# Interface mutations in a minibinder against Delepquintavirus lysozyme

The target was lysozyme from Delepquintavirus.

Target sequence: MMKLQDVITGILQREGSKYTNNPNDSGGPTKYGITQATLARYRRRAVTAQEVQNLTEAEARKIYEQLYWYDPGLDKVNALSPKIAEELLDTGVNTGSGRAATFFQRALNGLNNGGKNWPDIAEDGAIGPRTISCYQAFVKQRGAANAEKVMFRYLNGLQLAFYDDLVRRRPKDEEFMYGWVLNRVE

Starting binder sequence: RRRRRRVDREDIRLVAREVRRVFGPEAHRAFRRWARRNPRILDAFFESGLTPQKVQDRVLLAFLQDRER

Folding the sequences together gives this model.
Amino acid sequence: MMKLQDVITGILQREGSKYTNNPNDSGGPTKYGITQATLARYRRRAVTAQEVQNLTEAEARKIYEQLYWYDPGLDKVNALSPKIAEELLDTGVNTGSGRAATFFQRALNGLNNGGKNWPDIAEDGAIGPRTISCYQAFVKQRGAANAEKVMFRYLNGLQLAFYDDLVRRRPKDEEFMYGWVLNRVE
Amino acid sequence: RRRRRRVDREDIRLVAREVRRVFGPEAHRAFRRWARRNPRILDAFFESGLTPQKVQDRVLLAFLQDRER
């Protein structure tokens, strides 16, 4: 599994290094794809637009690591499948790491045969020891290759269903739907 | 036909959990109170043009800006 930093490099390439502050079309002040709110989460306090503007690439990489890899527990998912951890990272950057975690938990619940293979877990957006234990049981039951294939497909299906529901609720988002499916769903 | 409120509540719940995780339980209570008192602001953020993650960020930013007053 390569390489959290290579994945982060791809994210940074897509987001670019330009500071933007368009109140109508973005999450407010943004640089490297990191919004003012995201920087506030990282620094655990309110931050100014100037602090966002002053972000360096080195700090942006640390922010993606901490908020989108370690805080969500993707390092523990990675121990079982680098491909699934990378998929959850990418989903989390676009939909929020809590939502990506709920997709993962929903898939584990959907695969447990009515709770016979492992118990239902809360779909709470926090990948803790219970979630990892269920994923370990899934991998043990189906083998690493098939568990990864099935989970990857399930997560992509949930992501597509989410975008479909989103554009039905927010008709103006239909202009983005083609790009979301092309670039975010495999 | 639109089912805006179910998904909007999920986004608000996700932001509330992150507020609790990052800023603590007092901030969490303040956020929930603020969200109840500002339904029109929240509805505006759930309009089109933002990725789902950025909608969550807009909600959080508005809350943090309100607390600074």
């Amino acid at each position: 599994m390569m390489k959290l930093q290579d994945v982060i490099t791809g994210i940074l390439q897509r987001e670019g290094s330009k500071y933007t502050n368009n109140p109508n079309d973005s999450g407010g002040p943004t640089k490297y794809g990191i919004t003012q709110a995201t920087l506030a989460r990282y620094r655990r306090r309110a931050v100014t637009a100037q602090e966002v503007q002053n972000l360096t690439e080195a700090e942006a990489r640390k922010i993606y690591e901490q908020l989108y890899w370690y805080d969500p527990g993707l390092d523990k998912v990675n121990a079982l499948s680098p491909k699934i951890a990378e998929e959850l990272l990418d989903t989390g950057v676009n939909t929020g790491s809590g939502r990506a975690a709920t997709f993962f938990q929903r898939a584990l619940n959907g695969l447990n045969n009515g709770g016979k293979n492992w118990p239902d877990i809360a779909e709470d957006g926090a990948i803790g020891p219970r979630t990892i234990s269920c994923y370990q049981a899934f991998v043990k039951q189906r083998g690493a290759a098939n568990a990864e294939k099935v989970m990857f497909r399930y997560l992509n299906g949930l992501q597509l269903a989410f975008y479909d529901d989103l554009v039905r609720r927010r008709p103006k988002d239909e202009e983005f739907m083609y790009g979301w499916v092309l670039n975010r769903v495999e | 036909r639109r089912r805006r409120r179910r998904v909007d509540r999920e986004d608000i719940r996700l932001v509330a959990r992150e507020v609790r995780r990052v800023f603590g339980p007092e901030a969490h209570r303040a956020f929930r109170r603020w969200a109840r008192r500002n339904p029109r602001i929240l509805d505006a953020f759930f309009e089109s043009g933002l990725t789902p993650q950025k909608v969550q960020d807009r909600v959080l930013l508005a809350f943090l800006q309100d607390r600074e007053r």

All structures were predicted, and each outcome came from comparing modelled interfaces rather than from measurement.

## The N-terminal loop and helix 1

The first candidate carried Arg3Glu, at a binder loop position that had no stable contact with the target. It ranked level with the starting design, which remained the parent sequence. Glu3 lay near the similarly charged target Asp165, so the charge reversal supplied no attractive partner.

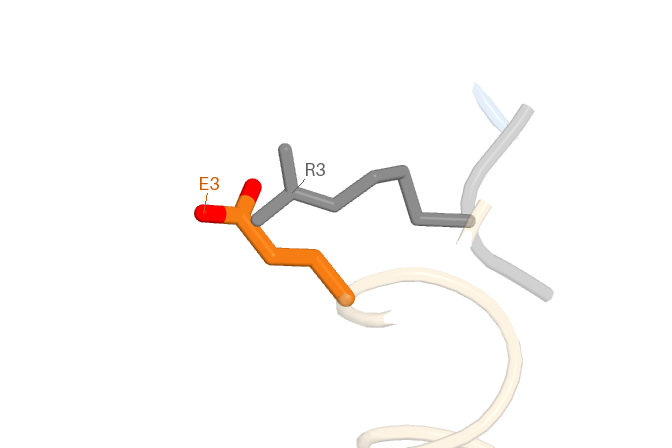
Arg3Glu, with the old binder overlaid on the new pose, the old side chain gray and the new one orange; target residues, blue elsewhere, are too distant to appear. The close-ups each come from a single predicted structure, whose polar contacts are dashed; the discussion ignores those that don't recur across predictions.

Arg2Lys altered the neighboring binder residue, which likewise had no persistent partner. The calculation showed no preference between the two. Lys2 kept the positive charge and was no more engaged than the arginine.

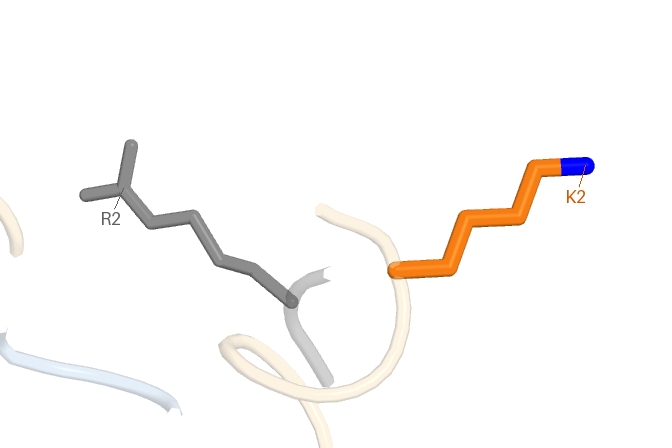
Arg2Lys, with the old binder overlaid on the new pose and no target residue within range.

The next candidate combined Arg2Gln, Leu14Tyr, Glu18Leu and Glu68Lys. In helix 1, Leu14 had rested against target Gly98 and Arg99, and Glu18 had formed a salt bridge with target Arg41; Glu68, in helix 4, had touched target Ala46. The combination was predicted to bind far worse. Tyr14 added a hydrogen bond to target Thr102, but Leu18 met Arg41 without a complementary charge, and Lys68 only grazed Ala46. The lost salt bridge was a plausible cost, although no mutation was isolated.

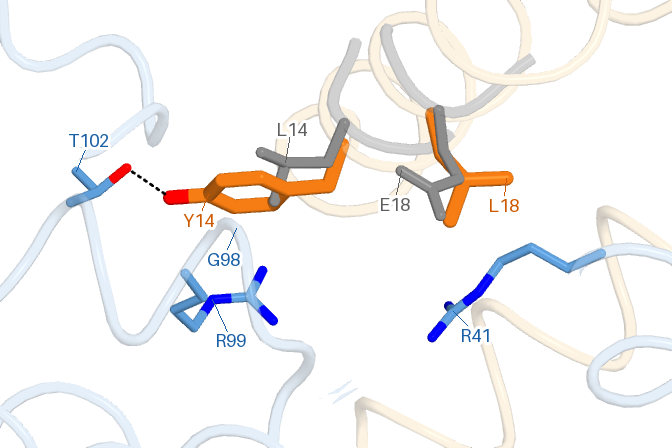
Leu14Tyr and Glu18Leu beside target Arg41, Gly98, Arg99 and Thr102.

## Helix 1 and the loop before helix 4

Leu50Val shortened a binder loop residue whose side chain lay against target Ser26 and whose backbone hydrogen-bonded to target Arg170. The ranking was essentially unchanged. Val50 kept the backbone bond but left Ser26, which binder Arg58 now contacted, perhaps in compensation.

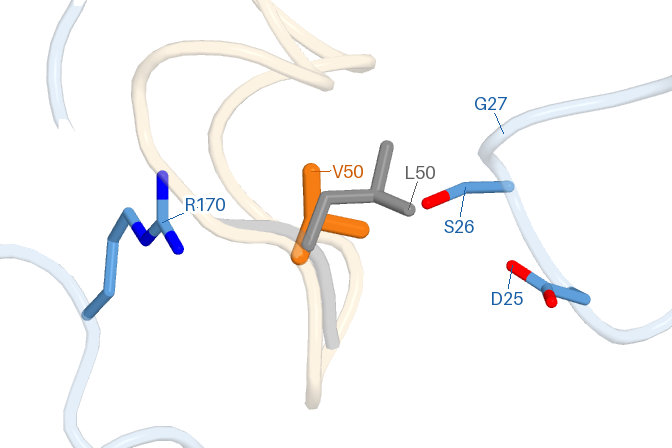
Leu50Val near target Asp25, Ser26, Gly27 and Arg170.

Leu14Phe introduced an aromatic ring where the binder's leucine had met target Gly98 and Arg99. This candidate ranked better and became the parent sequence. Phe14 had the same partners, and its flat ring may have covered the exposed glycine backbone and the arginine's aliphatic stem more fully. Other changes were mixed: binder Gln53 exchanged a hydrogen bond to target Tyr68 for one to the Gly96 backbone, while binder Leu50 lost its backbone bond.

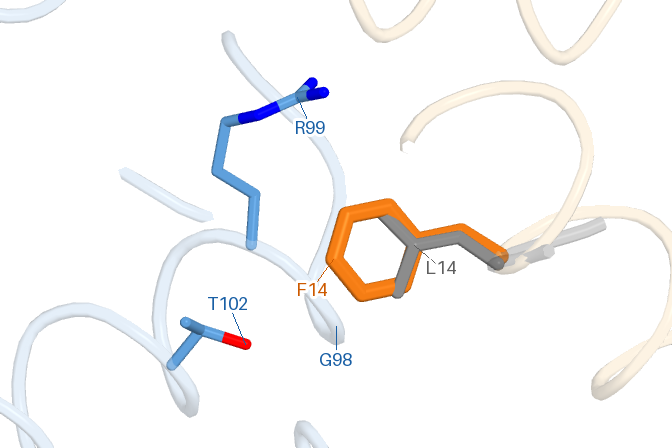
Leu14Phe with target Gly98, Arg99 and Thr102.

Val7Ile enlarged a helix 1 residue that now touched target Phe162 and Leu166 and bonded through its backbone to target Arg99. Predicted binding stayed about the same. Ile7 retained both hydrophobic partners and reached target Asp165 but gave up the hydrogen bond, apparently an even trade.

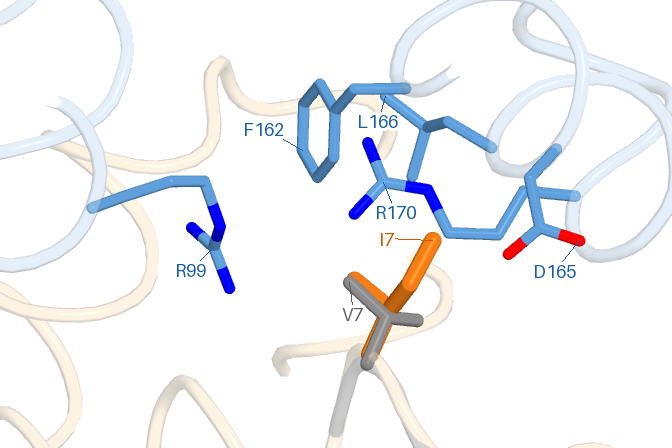
Val7Ile among target Arg99, Phe162, Asp165, Leu166 and Arg170.

Phe14His, Glu47Ala, Leu50Ile and Gln56Met were introduced together. Phe14 had covered target Gly98 and Arg99, Glu47 had lacked a stable partner, Leu50 had touched target Ser26, and Gln56 had hydrogen-bonded to the target Thr95 backbone. The calculation strongly disfavored this candidate. His14 and Ile50 kept the same neighbors and Ala47 brushed target Lys172, while Met56 made only marginal contact. Losing the Gln56 bond, or placing a more polar ring at position 14, might have contributed, but the effects could not be separated.

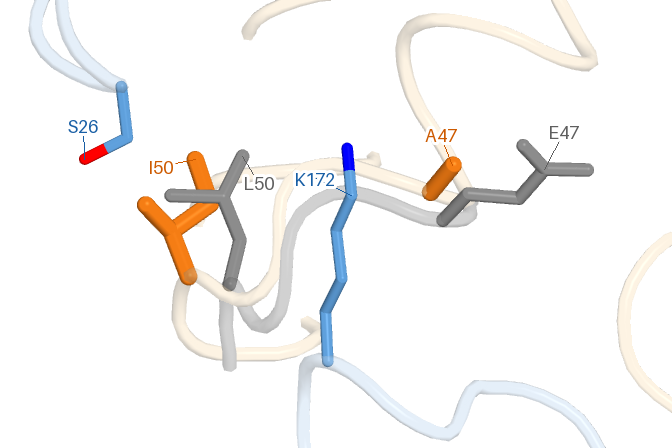
Leu50Ile and Glu47Ala with target Ser26 and Lys172.

## Helix 4 and the N-terminal loop

Lys54Met removed a positive charge from helix 4, at a residue with no consistent target contact. The resulting design was expected to be a weaker binder. Met54 settled against target Ser26, while binder Gln53 lost its contact with target Thr95. The lysine may have offered a longer-range attraction to target Asp25, though the contacts did not clearly explain the result.

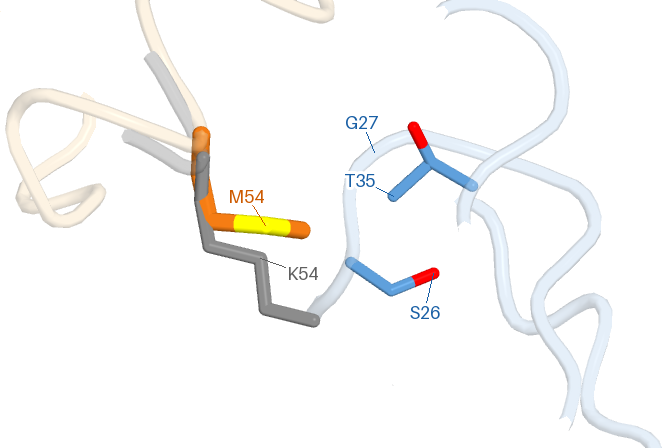
Lys54Met near target Ser26, Gly27 and Thr35.

Arg5Asn replaced a binder arginine that lay along target Arg169 and Arg170 and hydrogen-bonded to the Arg169 backbone. It ranked neither better nor worse. Asn5 touched only Arg169, and relief from the like charge of Arg170 possibly offset the lost bond.

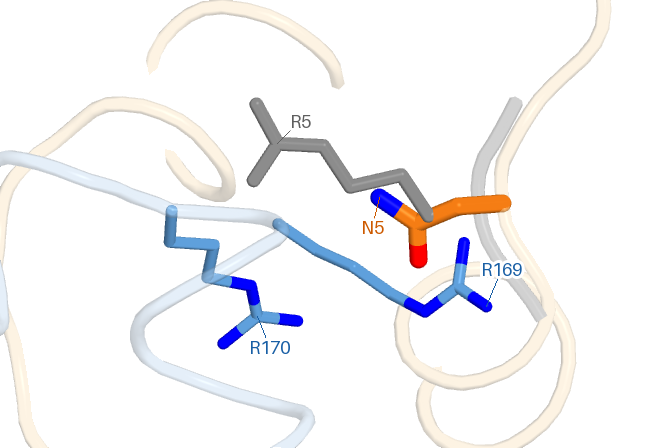
Arg5Asn beside target Arg169 and Arg170.

## The ends of helix 1 and the region around helix 4

Another candidate carried Val7Gln, Phe14Gln, Val22Gln and Thr51Gln. Val7 had contacted target Phe162 and Leu166, Phe14 target Gly98 and Arg99, and Val22 target Arg41 and Arg44, whereas Thr51 had scarcely reached target Asn94. It ranked worse than the parent sequence. Gln14 and Gln22 formed hydrogen bonds to the target backbone, but Gln7 lost Leu166, Gln14 no longer lay along Arg99, and Gln51 remained peripheral. Binder Glu18 also lost its salt bridge to target Arg41. Taken together, the new polar bonds seemed not to repay these losses.

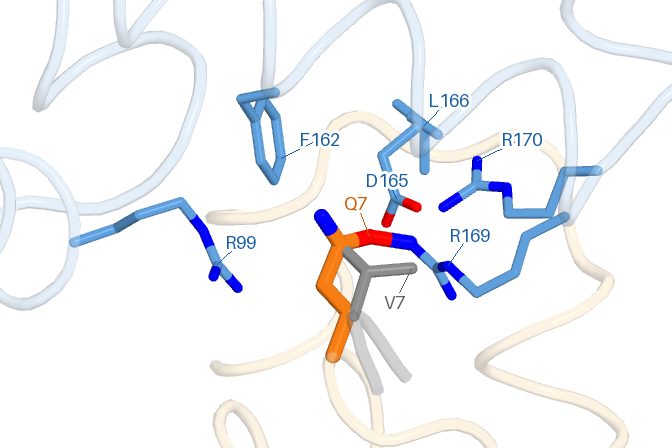
Val7Gln, from the combined candidate, near target Arg99, Phe162, Asp165, Leu166, Arg169 and Arg170.

Val22Tyr, Glu47Gln, Lys54Arg and Arg58Ala formed the next set. Val22 had sat against target Arg41 and Arg44, and Arg58 against target Ser26 and Gly27, with a hydrogen bond to the Ser26 backbone; Glu47 and Lys54 had no regular partners. The set was favored by the calculation, and all four mutations entered the parent sequence. Tyr22 contacted target Arg41 and Leu67 and hydrogen-bonded to Asp71. Arg54 formed a salt bridge with target Asp25, Gln47 bonded to Ser26, and Ala58 still touched that serine. The tyrosine's reach and the new charge pair were both plausible contributors, but neither could be credited individually.

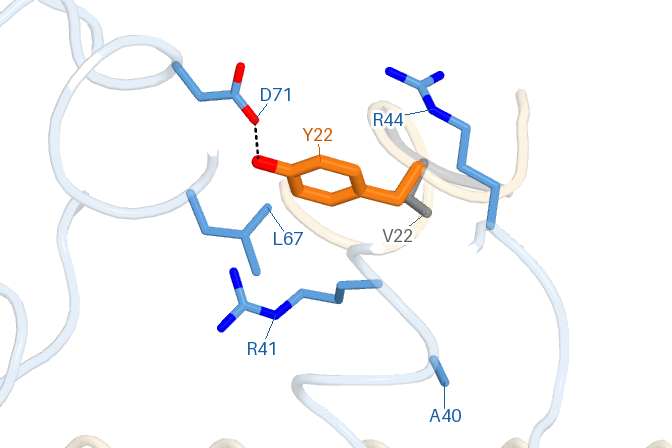
Val22Tyr among target Ala40, Arg41, Arg44, Leu67 and Asp71.

Arg17Leu, Ser48His, Thr51Val and Leu61Ala were then combined. Arg17 had skimmed target Asp124 and Ala126, and Ser48 had hydrogen-bonded to target Asp173 and the Lys172 backbone. Thr51 and Leu61 had touched target Asn94 and Gln36, respectively. This candidate ranked far worse. It could not be placed reliably on the target, so its contacts offered no explanation. One possibility was that a bulky histidine could not reproduce the close bonds of the small serine.

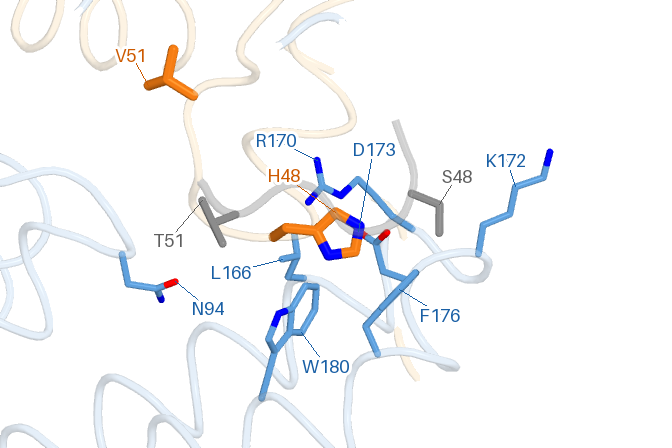
Ser48His and Thr51Val superimposed on the parent's pose, near target residues including Asn94, Lys172, Asp173, Phe176 and Trp180.

Leu61Gln made a helix 4 residue polar where it leaned on target Gln36. The calculation was indifferent to the mutation. Gln61 kept that contact and hydrogen-bonded to target Gln36 and the Ala37 backbone, bonds that may merely have replaced those available from water.

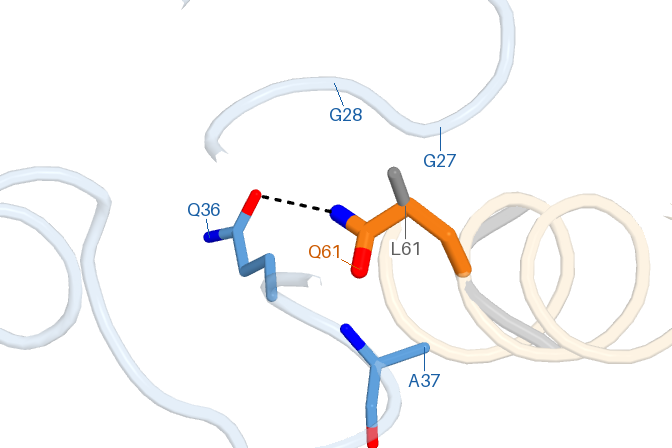
Leu61Gln with target Gly27, Gly28, Gln36 and Ala37.

## The N-terminal segment and helices 1 and 3

Val7Gln was next examined alone, in a parent whose Val7 made only glancing contact with target Arg169. Binding was predicted to be comparable, and valine was retained. Gln7 reached target Phe162 and hydrogen-bonded to Asp165 and Arg169, but binder Gly49 and Thr51 lost contacts with target Asp173 and Asn94. Glutamine was thus tolerated at position 7, at least in this background.

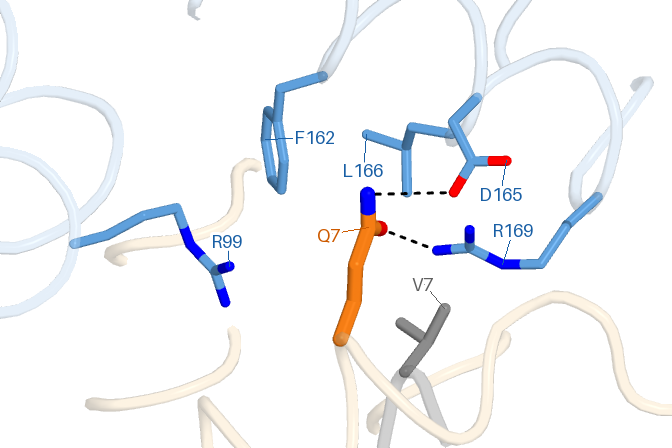
Val7Gln alone, among target Arg99, Phe162, Asp165, Leu166 and Arg169.

Arg5Ser placed a small, neutral side chain at a binder position that, in the current parent, had no lasting target contact. The candidate was predicted to bind better and was adopted as the parent sequence. Ser5 rested against target Arg169, binder Gln47 bonded to that residue's backbone, and binder Thr51 shifted from target Asn94 to Phe176 and Trp180. A small residue may have eased the approach to this basic patch. Charge removal alone seemed insufficient, because asparagine had made no difference in an earlier parent.

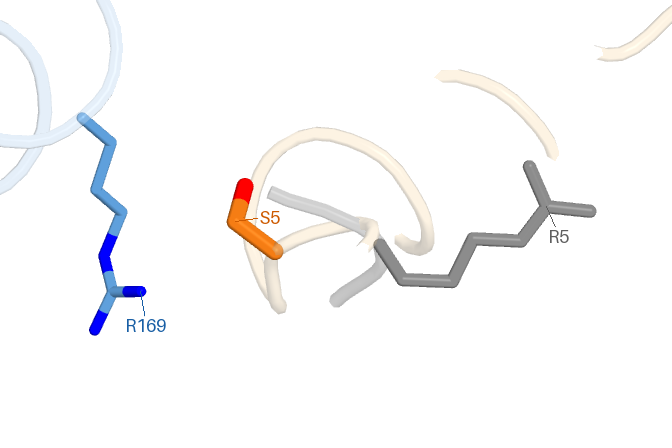
Arg5Ser beside target Arg169.

Phe14Tyr, Arg17Asn, Gln47Asp and Leu50Asn were applied as a group. Phe14 had covered target Gly98, Arg99 and Thr102. Arg17 and Gln47 had bonded to the backbones of target Asp124 and Arg169, respectively, and Leu50 had made only faint contacts, including with target Ser26. The calculation disfavored the group. Tyr14 bonded to Thr102 and the Asn50 backbone to target Arg170, but Asn17 hardly reached Asp124 and Asp47 disengaged. Salt bridges from binder Asp8 and Asp11 to target Arg170, and from binder Arg21 to target Asp71, also disappeared. These scattered losses probably outweighed the gains, with no single mutation identifiable as the cause.

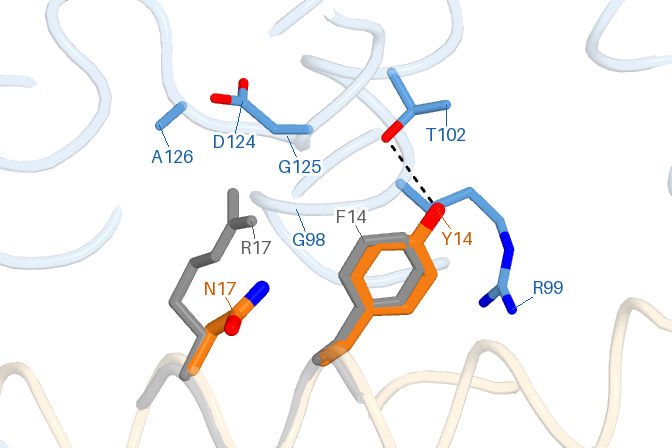
Phe14Tyr and Arg17Asn with target Gly98, Arg99, Thr102, Asp124, Gly125 and Ala126.

## The complete interface

The best design was the parent sequence established by Arg5Ser, which also carried Leu14Phe, Val22Tyr, Glu47Gln, Lys54Arg and Arg58Ala. It ranked far better than the starting design, and its interface was predicted with confidence.

Final binder sequence: RRRRSRVDREDIRFVAREVRRYFGPEAHRAFRRWARRNPRILDAFFQSGLTPQRVQDAVLLAFLQDRER

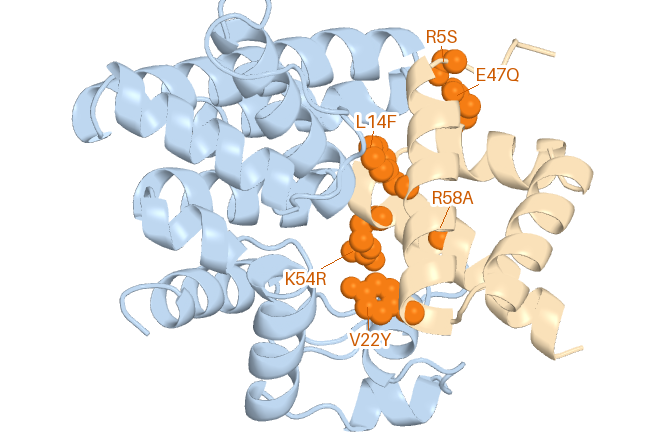
The final complex, with the target pale blue, the binder pale orange and side chains that differ from the start shown as orange spheres.

Along helix 1, the predictions favored designs with complementary charges: binder Asp8, Glu10 and Asp11 facing target Arg99 and Arg170, binder Glu18 facing target Arg41, and binder Arg21 facing target Asp71. The clearest preferences, each isolated by a single mutation, were phenylalanine at binder position 14, over target Gly98 and Arg99, and a small serine at position 5, beside target Arg169. Binder Tyr22, reaching target Leu67 and Asp71, and Arg54, paired with target Asp25, were favored as a set with Gln47 and Ala58.

Helix 4 supplied further contacts through residues that were never varied. Binder Pro52 sat against the hydrophobic target residues Phe162, Leu166 and Trp180, Gln53 shared a backbone bond with target Asn94, and Asp57 hydrogen-bonded to target Thr35 and Thr38.

The predictions argued against methionine at binder position 54. Less certainly, because the mutations came in groups, they argued against more polar residues at position 14 and against removing the polar contacts of binder Glu18, Gln47, Ser48 or Gln56. The single mutations tried at binder positions 2, 3, 7, 50 and 61 made little difference, and additional hydrogen bonds did not by themselves ensure stronger predicted binding.